User: The target is a methyltransferase domain-containing protein from Brachyspira, possibly just one domain of it: MFDVFTSFETIEHVNDEDTQMKEVKRVLKKGGLYILSTPNNWGLTEFHVKDYDYFSIKELVSKYFKIQKIYNQNSETANTKRQIIETTESNYKEAECFIIVAIKE

The starting design is a 94-residue minibinder: QTFFERNPDKFVEIHYRFAQLLDDPDFKKELAGKNNDEIAKRLKEAYKEIAKEVIGTDDLDVQVDESVLDLFKEYLKNGPGISPSPPVPFFVRL

The predicted pose of the binder on its target:
Amino acid sequence: MFDVFTSFETIEHVNDEDTQMKEVKRVLKKGGLYILSTPNNWGLTEFHVKDYDYFSIKELVSKYFKIQKIYNQNSETANTKRQIIETTESNYKEAECFIIVAIKE
Amino acid sequence: QTFFERNPDKFVEIHYRFAQLLDDPDFKKELAGKNNDEIAKRLKEAYKEIAKEVIGTDDLDVQVDESVLDLFKEYLKNGPGISPSPPVPFFVRL
Repeated sequence: MFDVFTSFETIEHVNDEDTQMKEVKRVLKKGGLYILSTPNNWGLTEFHVKDYDYFSIKELVSKYFKIQKIYNQNSETANTKRQIIETTESNYKEAECFIIVAIKE
Repeated sequence: QTFFERNPDKFVEIHYRFAQLLDDPDFKKELAGKNNDEIAKRLKEAYKEIAKEVIGTDDLDVQVDESVLDLFKEYLKNGPGISPSPPVPFFVRL
């Protein structure tokens, strides 16, 4: 059993996201953290089988965990300063990616 | 209340620094010639180095989810066409 599971840019590649969420929940300790990221409205590709936005990723995660905080993450290019700011109802459209901090109750 | 429950922002920072490292062309080049076992080992080492900088300790049990390493290797070849950030999951235990 684990204290933290971190998952960068993986959920959009998973065909059965509900099974994935159940497995993450099963392996985490009570009070454990699930920290994940996913692109905002990236679109479906050869590799991206799901396309999440602010509302759909929140809906998925909240079925299984208590969301503690969400951040917008913008730009990851080598010469561009990356900004991580808390997501709000007024800024969620600006995110390149969301980072979600969730807890197993 | 555990260290993780008090300090979730620290793990967001580790995530951010790790994502930056994985977008560094020199680091990508280092990984490109490695097999899955070598990649998993190197990713675990990098995570622990960043953790030492961010939370002051590398005394962590870190495991890479090997089920995604083929996708990660595709990311190394094709870059942003796969995802805006590298797909790397970690399991962590203190």

Where do they meet?

Advisor: The binder's second strand pairs with the target's Asp3 to Phe8 through backbone hydrogen bonds. Its first helix lies against target residues including Val4, Phe8, Leu33 and Ile84, while its fourth helix and a loop reach the target's His13, Trp42 and Phe47. All structures and changes in binding here are computed, not measured. Each candidate is compared with the reference, the best design so far, which is initially the starting one.

User: What does F4W+L71T+S85Y do?

Advisor: It is predicted to bind about as well as the reference, which stays. Binder Trp4 keeps the old contacts and adds a hydrogen bond to the target's Gly31 backbone, and binder Tyr85 gains one to target Gln73. The smaller Thr71, however, loses the target's His13 and Phe47. These effects may cancel.

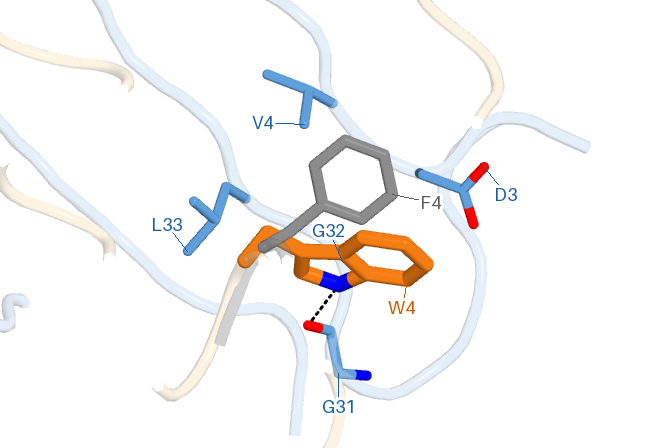
F4W beside target Asp3, Val4, Gly31 and Leu33, with the old side chain gray, the new one orange and target residues blue. Each close-up shows one of several predicted models, with close polar atoms joined by dashes; some don't hold up in repeat predictions, and the text doesn't count them.

User: How about F11L+Y47F+P84F?

Advisor: That candidate is a poorer predicted binder. Binder Leu11 settles against target Val4 and Ile35, and Phe84 meets the same partners as the proline. But binder residue 47 loses its faint touch on target Thr6, and binder Phe4 slips off target Asp3 and Leu33. No one mutation can be singled out.

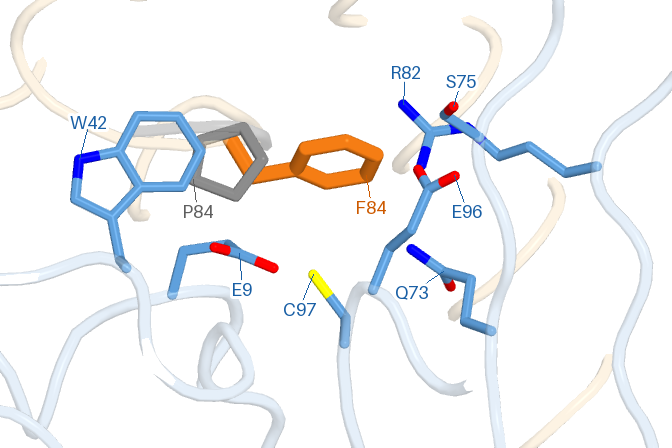
P84F with target Glu9, Trp42, Gln73 and Cys97.

User: And F4Y+Q20L+Y47M?

Advisor: This set is expected to hurt. In the binder, Tyr4 adds a hydrogen bond to target Asp3, Leu20 keeps the contact with target Arg82, and Met47 reaches target Phe8. These contacts don't explain the result.

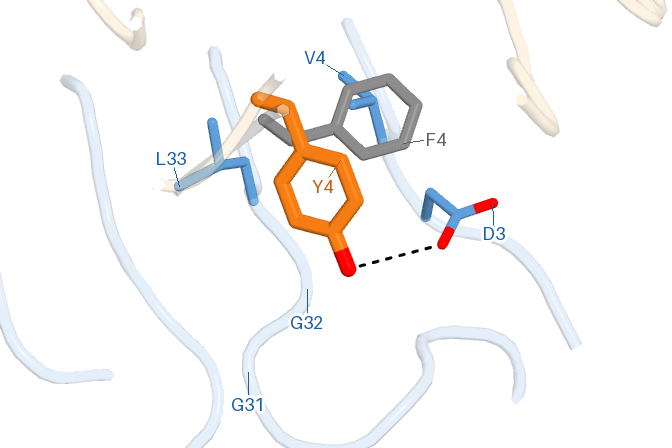
F4Y with target Asp3, Val4, Gly32 and Leu33.

User: What happens with F91M?

Advisor: Predicted binding is essentially unchanged. On the binder's pairing strand, methionine keeps the ring's contacts with target Phe2 and Phe5 but gives up Val27. A flexible hydrophobic chain seems an adequate substitute here. The starting design remains the reference.

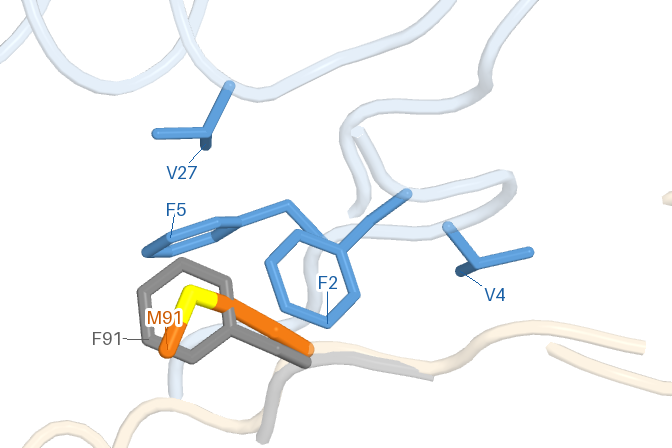
F91M with target Phe2, Phe5 and Val27.

User: What about A19G+F90L+F91M?

Advisor: This is a predicted gain, and all three mutations enter the reference. Binder Leu90 keeps the backbone pairing with target Thr6 and now also nestles against it, while binder Val88 gains contact with target Phe8. Gly19, in the binder's first helix, only grazes Phe8. Since F91M alone is neutral, the benefit presumably involves the other mutations, perhaps because smaller side chains let helix and strand sit closer to the target.

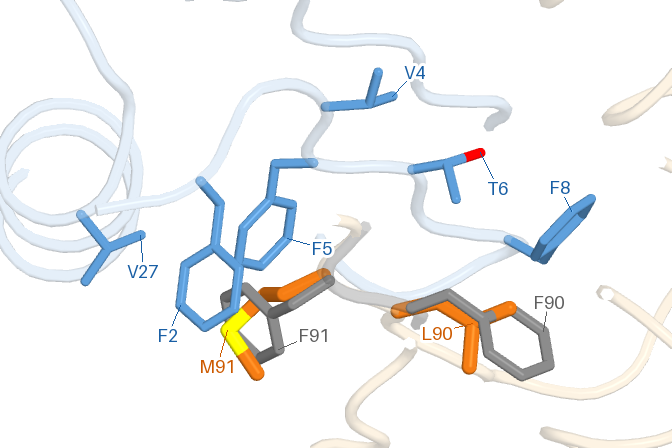
F91M and F90L with target Phe2, Phe5, Thr6 and Phe8.

User: How does H15L+I82H+P87R fare?

Advisor: It is predicted to bind far worse. In the reference, binder His15 hydrogen-bonds to target Thr6 and Ser37 and lies against Phe8, Ile35, Leu36 and Ile99. Leucine cannot make those bonds and reaches only part of that pocket. Binder His82 loses the target's Phe47 and His48, and Arg87 only skims the surface, as the proline does. The binder moves, and its Val88 unpairs from target Phe8. The damage may have several sources.

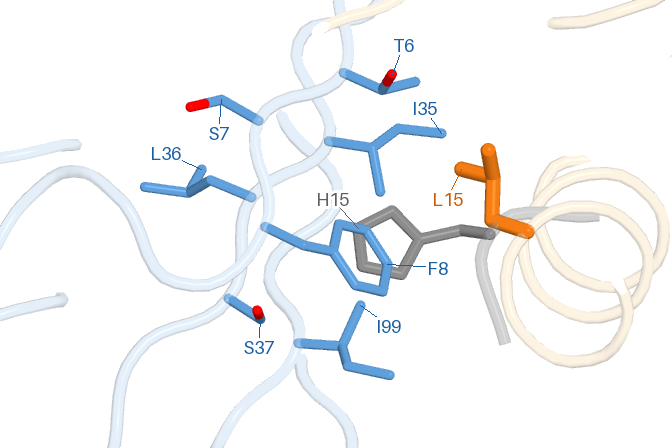
H15L with target Thr6, Phe8, Ile35, Ser37 and Ile99.

User: What is the effect of V92R?

Advisor: A large predicted loss. Binder Val92 pairs through its backbone with target Asp3 and Val4, whereas with arginine the complex cannot be modelled reliably. Valine favors strands, and a long, charged replacement plausibly fits poorly beside the target's hydrophobic Val4, though no dependable structure shows this.

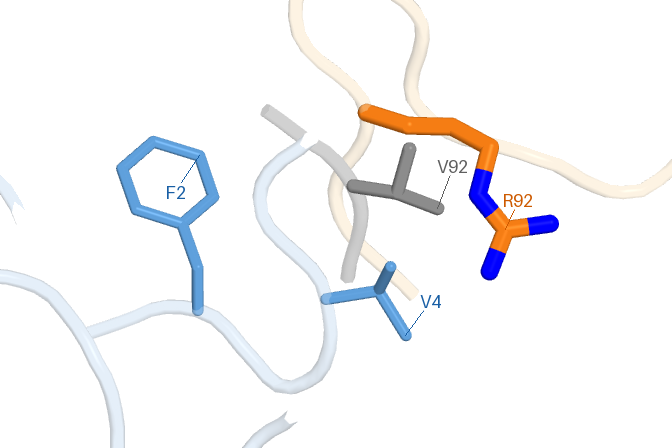
V92R with target Phe2 and Val4.

User: And M91I?

Advisor: It is expected to reduce affinity. Binder Ile91 retains target Phe5 but loses Phe2, and binder His15 lets go of target Ile35 and Leu36. Methionine and phenylalanine both extend farther than isoleucine, so reach probably matters as well as hydrophobicity.

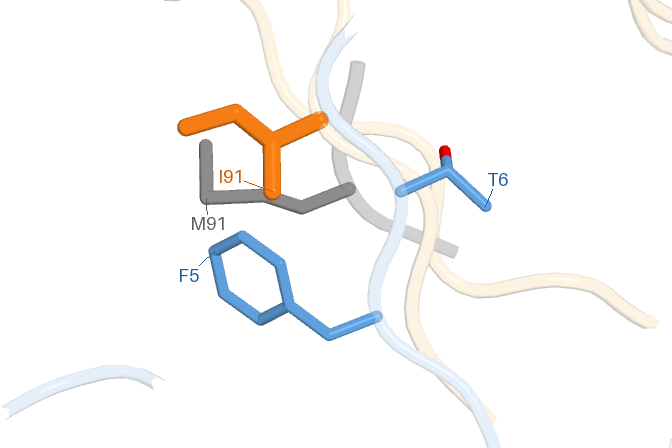
M91I with target Phe5 and Thr6, the old binder overlaid on the new pose.

User: What does L90Q do?

Advisor: The candidate is predicted to bind worse. Binder Gln90 preserves the backbone pairing with target Thr6 but not leucine's snug contact, and binder His15 loses its hydrogen bond to that threonine. A polar amide may be poorly suited to this spot between the chains.

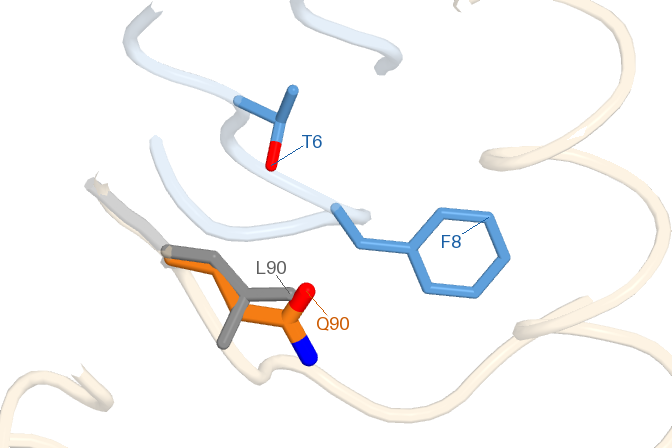
L90Q with target Thr6 and Phe8.

User: How about F18V?

Advisor: F18V is expected to hurt. Phe18, in the binder's first helix, rests against target Phe8, and valine makes no lasting contact with the target. It is probably too short to replace the meeting of aromatic rings, and it also suits helices less well.

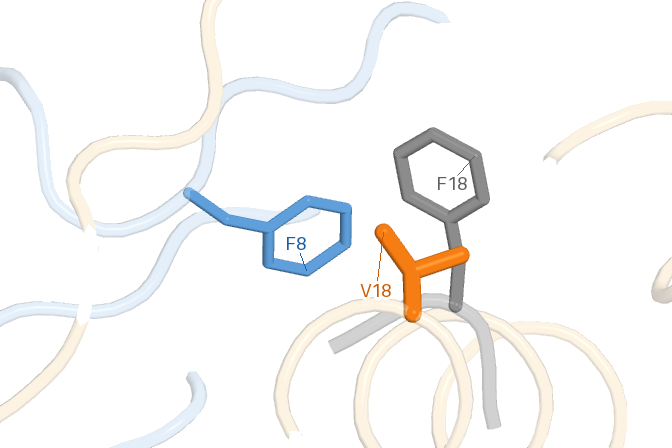
F18V with target Phe8.

User: What comes of F11M+P87S+R93F?

Advisor: No real change in binding is predicted, so the reference stands. Binder Met11 trades target Leu33 for Ile35, Ser87 stays peripheral, and Phe93 gives up target Met1 while adding Phe5 and Val27. Elsewhere, binder Leu71 loses target Phe47, and binder Ile82 loses its hydrogen bond to target His48, which may offset the added hydrophobic contact.

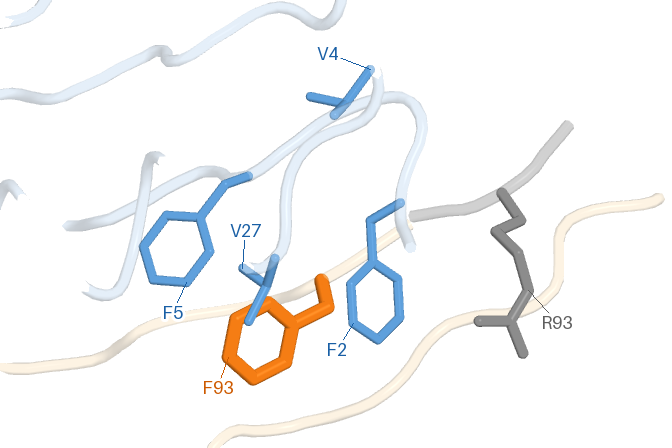
R93F with target Phe2, Phe5 and Val27, the old binder overlaid on the new pose.

User: And E13D+L90V+M91F?

Advisor: This gives a poorer predicted binder. Binder residue 13 makes no steady contact in either form. Val90 loses both the backbone pairing and the close fit with target Thr6, Phe91 meets target Phe5 but not Phe2, and the binder sits differently. Because F91M alone is neutral, L90V is the likeliest suspect, but it is not isolated.

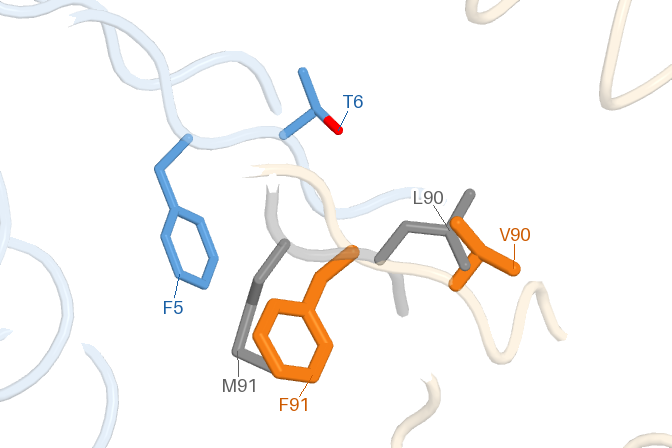
M91F and L90V with target Phe5 and Thr6, the old binder overlaid on the new pose.

User: What happens with H15N?

Advisor: The result is a predicted loss. Binder Asn15 keeps only target Phe8, giving up the hydrogen bonds to Thr6 and Ser37 and the contacts with Ile35, Leu36 and Ile99. Asparagine can form hydrogen bonds, but it seems too small to fill this pocket.

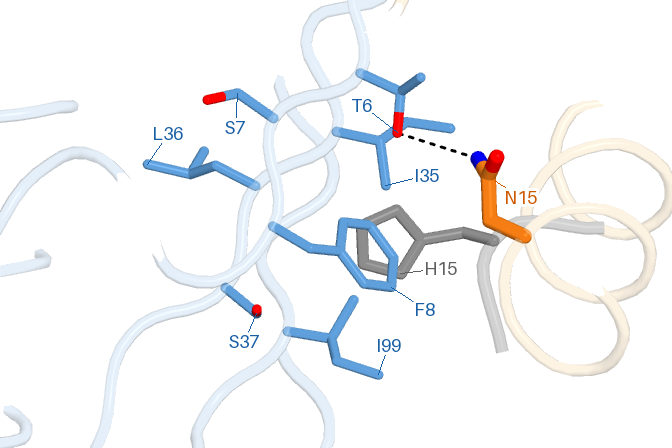
H15N with target Thr6, Phe8, Ile35, Ser37 and Ile99.

User: How does Q20L+E74R+L94M compare?

Advisor: Predicted affinity stays about level, and the mutations are not kept. Binder residue 20 goes from brushing target Lys81 to no regular contact. Binder Arg74 still leans on target Phe47 despite the charge reversal, and Met94 keeps the backbone hydrogen bond to target Asp3. Those interactions appear to depend little on side-chain identity.

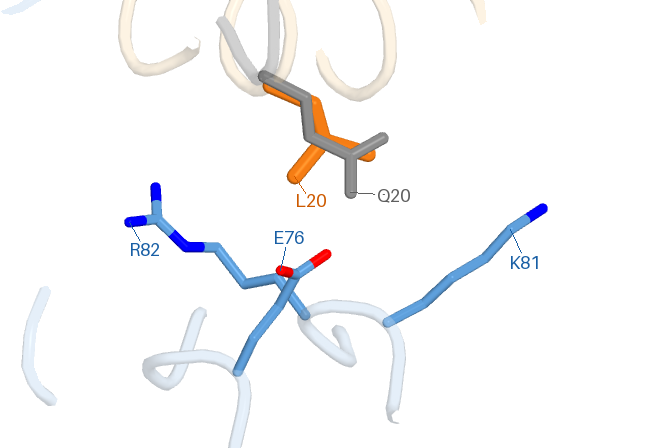
Q20L with target Glu76, Lys81 and Arg82.

User: What about P89M?

Advisor: It is predicted to bind far better and becomes the reference. Pro89, on the binder's pairing strand, touches only target Phe5, while methionine stretches across Phe5, Ser7 and Thr10. The longer side chain likely covers surface that proline leaves open, and removing proline's ring may also let the strand adopt a more regular shape.

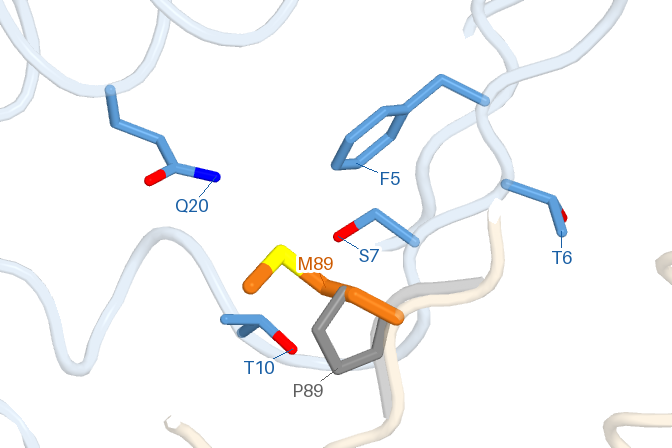
P89M with target Phe5, Ser7, Thr10 and Gln20.

User: What does H15F do?

Advisor: It is expected neither to help nor to hurt, so histidine stays. Binder Phe15 makes no side-chain hydrogen bonds, yet it contacts target Thr6, Phe8, Ile35, Leu36, Ser37 and Ile99. Together with H15N, this suggests that filling the pocket with a ring matters more than polarity.

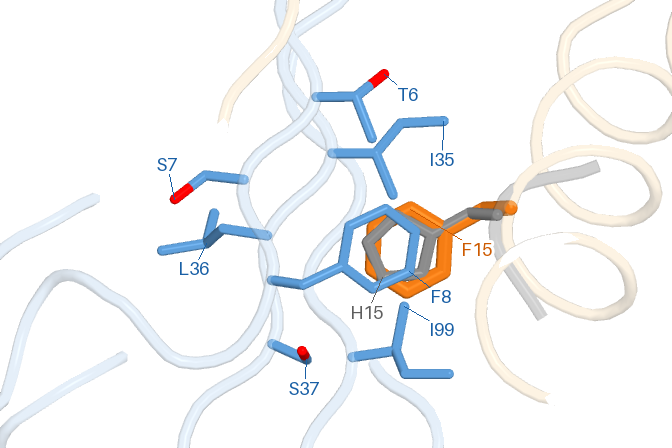
H15F with target Thr6, Phe8, Ile35, Ser37 and Ile99.

User: And H15V+M89S+L90Y?

Advisor: These are expected to reduce affinity. Binder Val15 loses histidine's hydrogen bonds and falls short of target Leu36 and Ile99. Binder Ser89 hydrogen-bonds to target Ser7 but abandons Phe5 and Thr10, while Tyr90 preserves the interactions with target Thr6. Shrinking positions 15 and 89 is a plausible cause, though their shares cannot be separated.

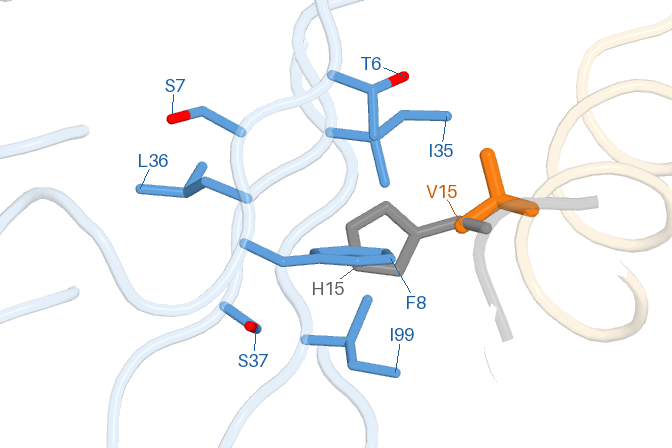
H15V with target Thr6, Phe8, Ile35 and Ile99.

User: How does V88L fare?

Advisor: It is predicted to bind much like the reference and is not carried forward. Binder Leu88 keeps both the backbone pairing and the side-chain contact with target Phe8, and adds a backbone hydrogen bond to Thr10. Either aliphatic residue seems to serve.

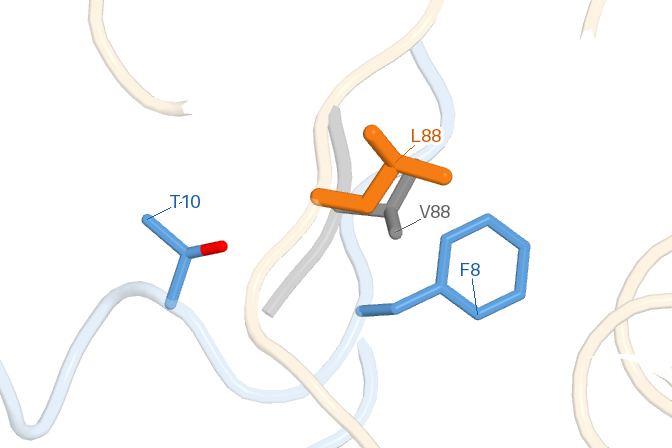
V88L with target Phe8 and Thr10.

User: What is the effect of P84M?

Advisor: There is no clear predicted gain or loss, and the reference holds. Pro84, in a binder loop, sits against target Pro39 and Trp42, whereas methionine only brushes His13 and Trp42. Binder Ile82 also loses its hydrogen bond to target His48. The contacts don't explain the neutral outcome, unless this loop contributes little.

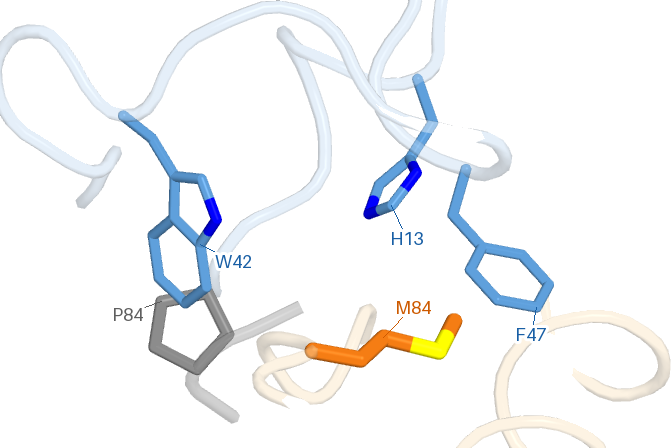
P84M with target His13, Trp42 and Phe47, the old binder overlaid on the new pose.

User: Which design is best overall?

Advisor: The one carrying A19G+P89M+F90L+F91M, which is predicted to bind far better than the starting design, with a confidently modelled interface: QTFFERNPDKFVEIHYRFGQLLDDPDFKKELAGKNNDEIAKRLKEAYKEIAKEVIGTDDLDVQVDESVLDLFKEYLKNGPGISPSPPVMLMVRL

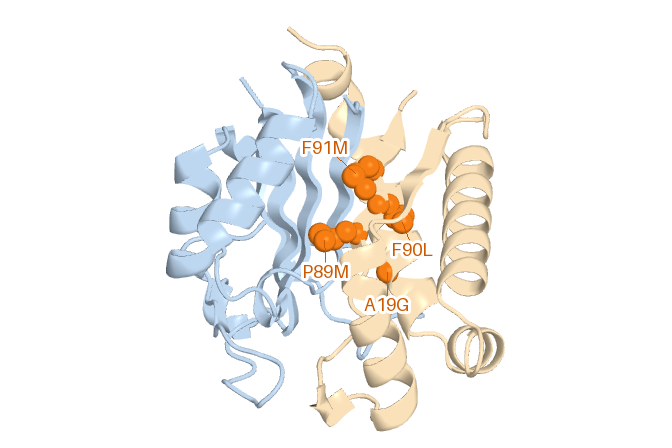
The whole final complex, with the target pale blue, the binder pale orange and side chains that differ from the start as orange spheres.

User: What does this target want from a binder?

Advisor: The predictions favor an intact strand, binder residues 88 to 92, paired with the target's Asp3 to Phe8 and lined with hydrophobic side chains. That means valine or leucine at 88, methionine at 89 to span target Phe5, Ser7 and Thr10, and leucine at 90 against target Thr6. Position 91 suits methionine or phenylalanine beside target Phe2 and Phe5, and 92 suits valine beside target Val4.

In the binder's first helix, they favor a ring at 15, histidine or phenylalanine, filling the pocket around target Thr6, Phe8, Ile35 and Ile99, with Phe18 also covering target Phe8. Gly19 comes with a predicted gain, but its own contribution is unknown. Binder positions 20, 74, 84 and 94 look more tolerant.

The predictions argue against arginine at 92, proline at 89, glutamine at 90, isoleucine at 91 and smaller side chains at 15 or 18. On this surface, they generally reward a close fit more than an extra hydrogen bond.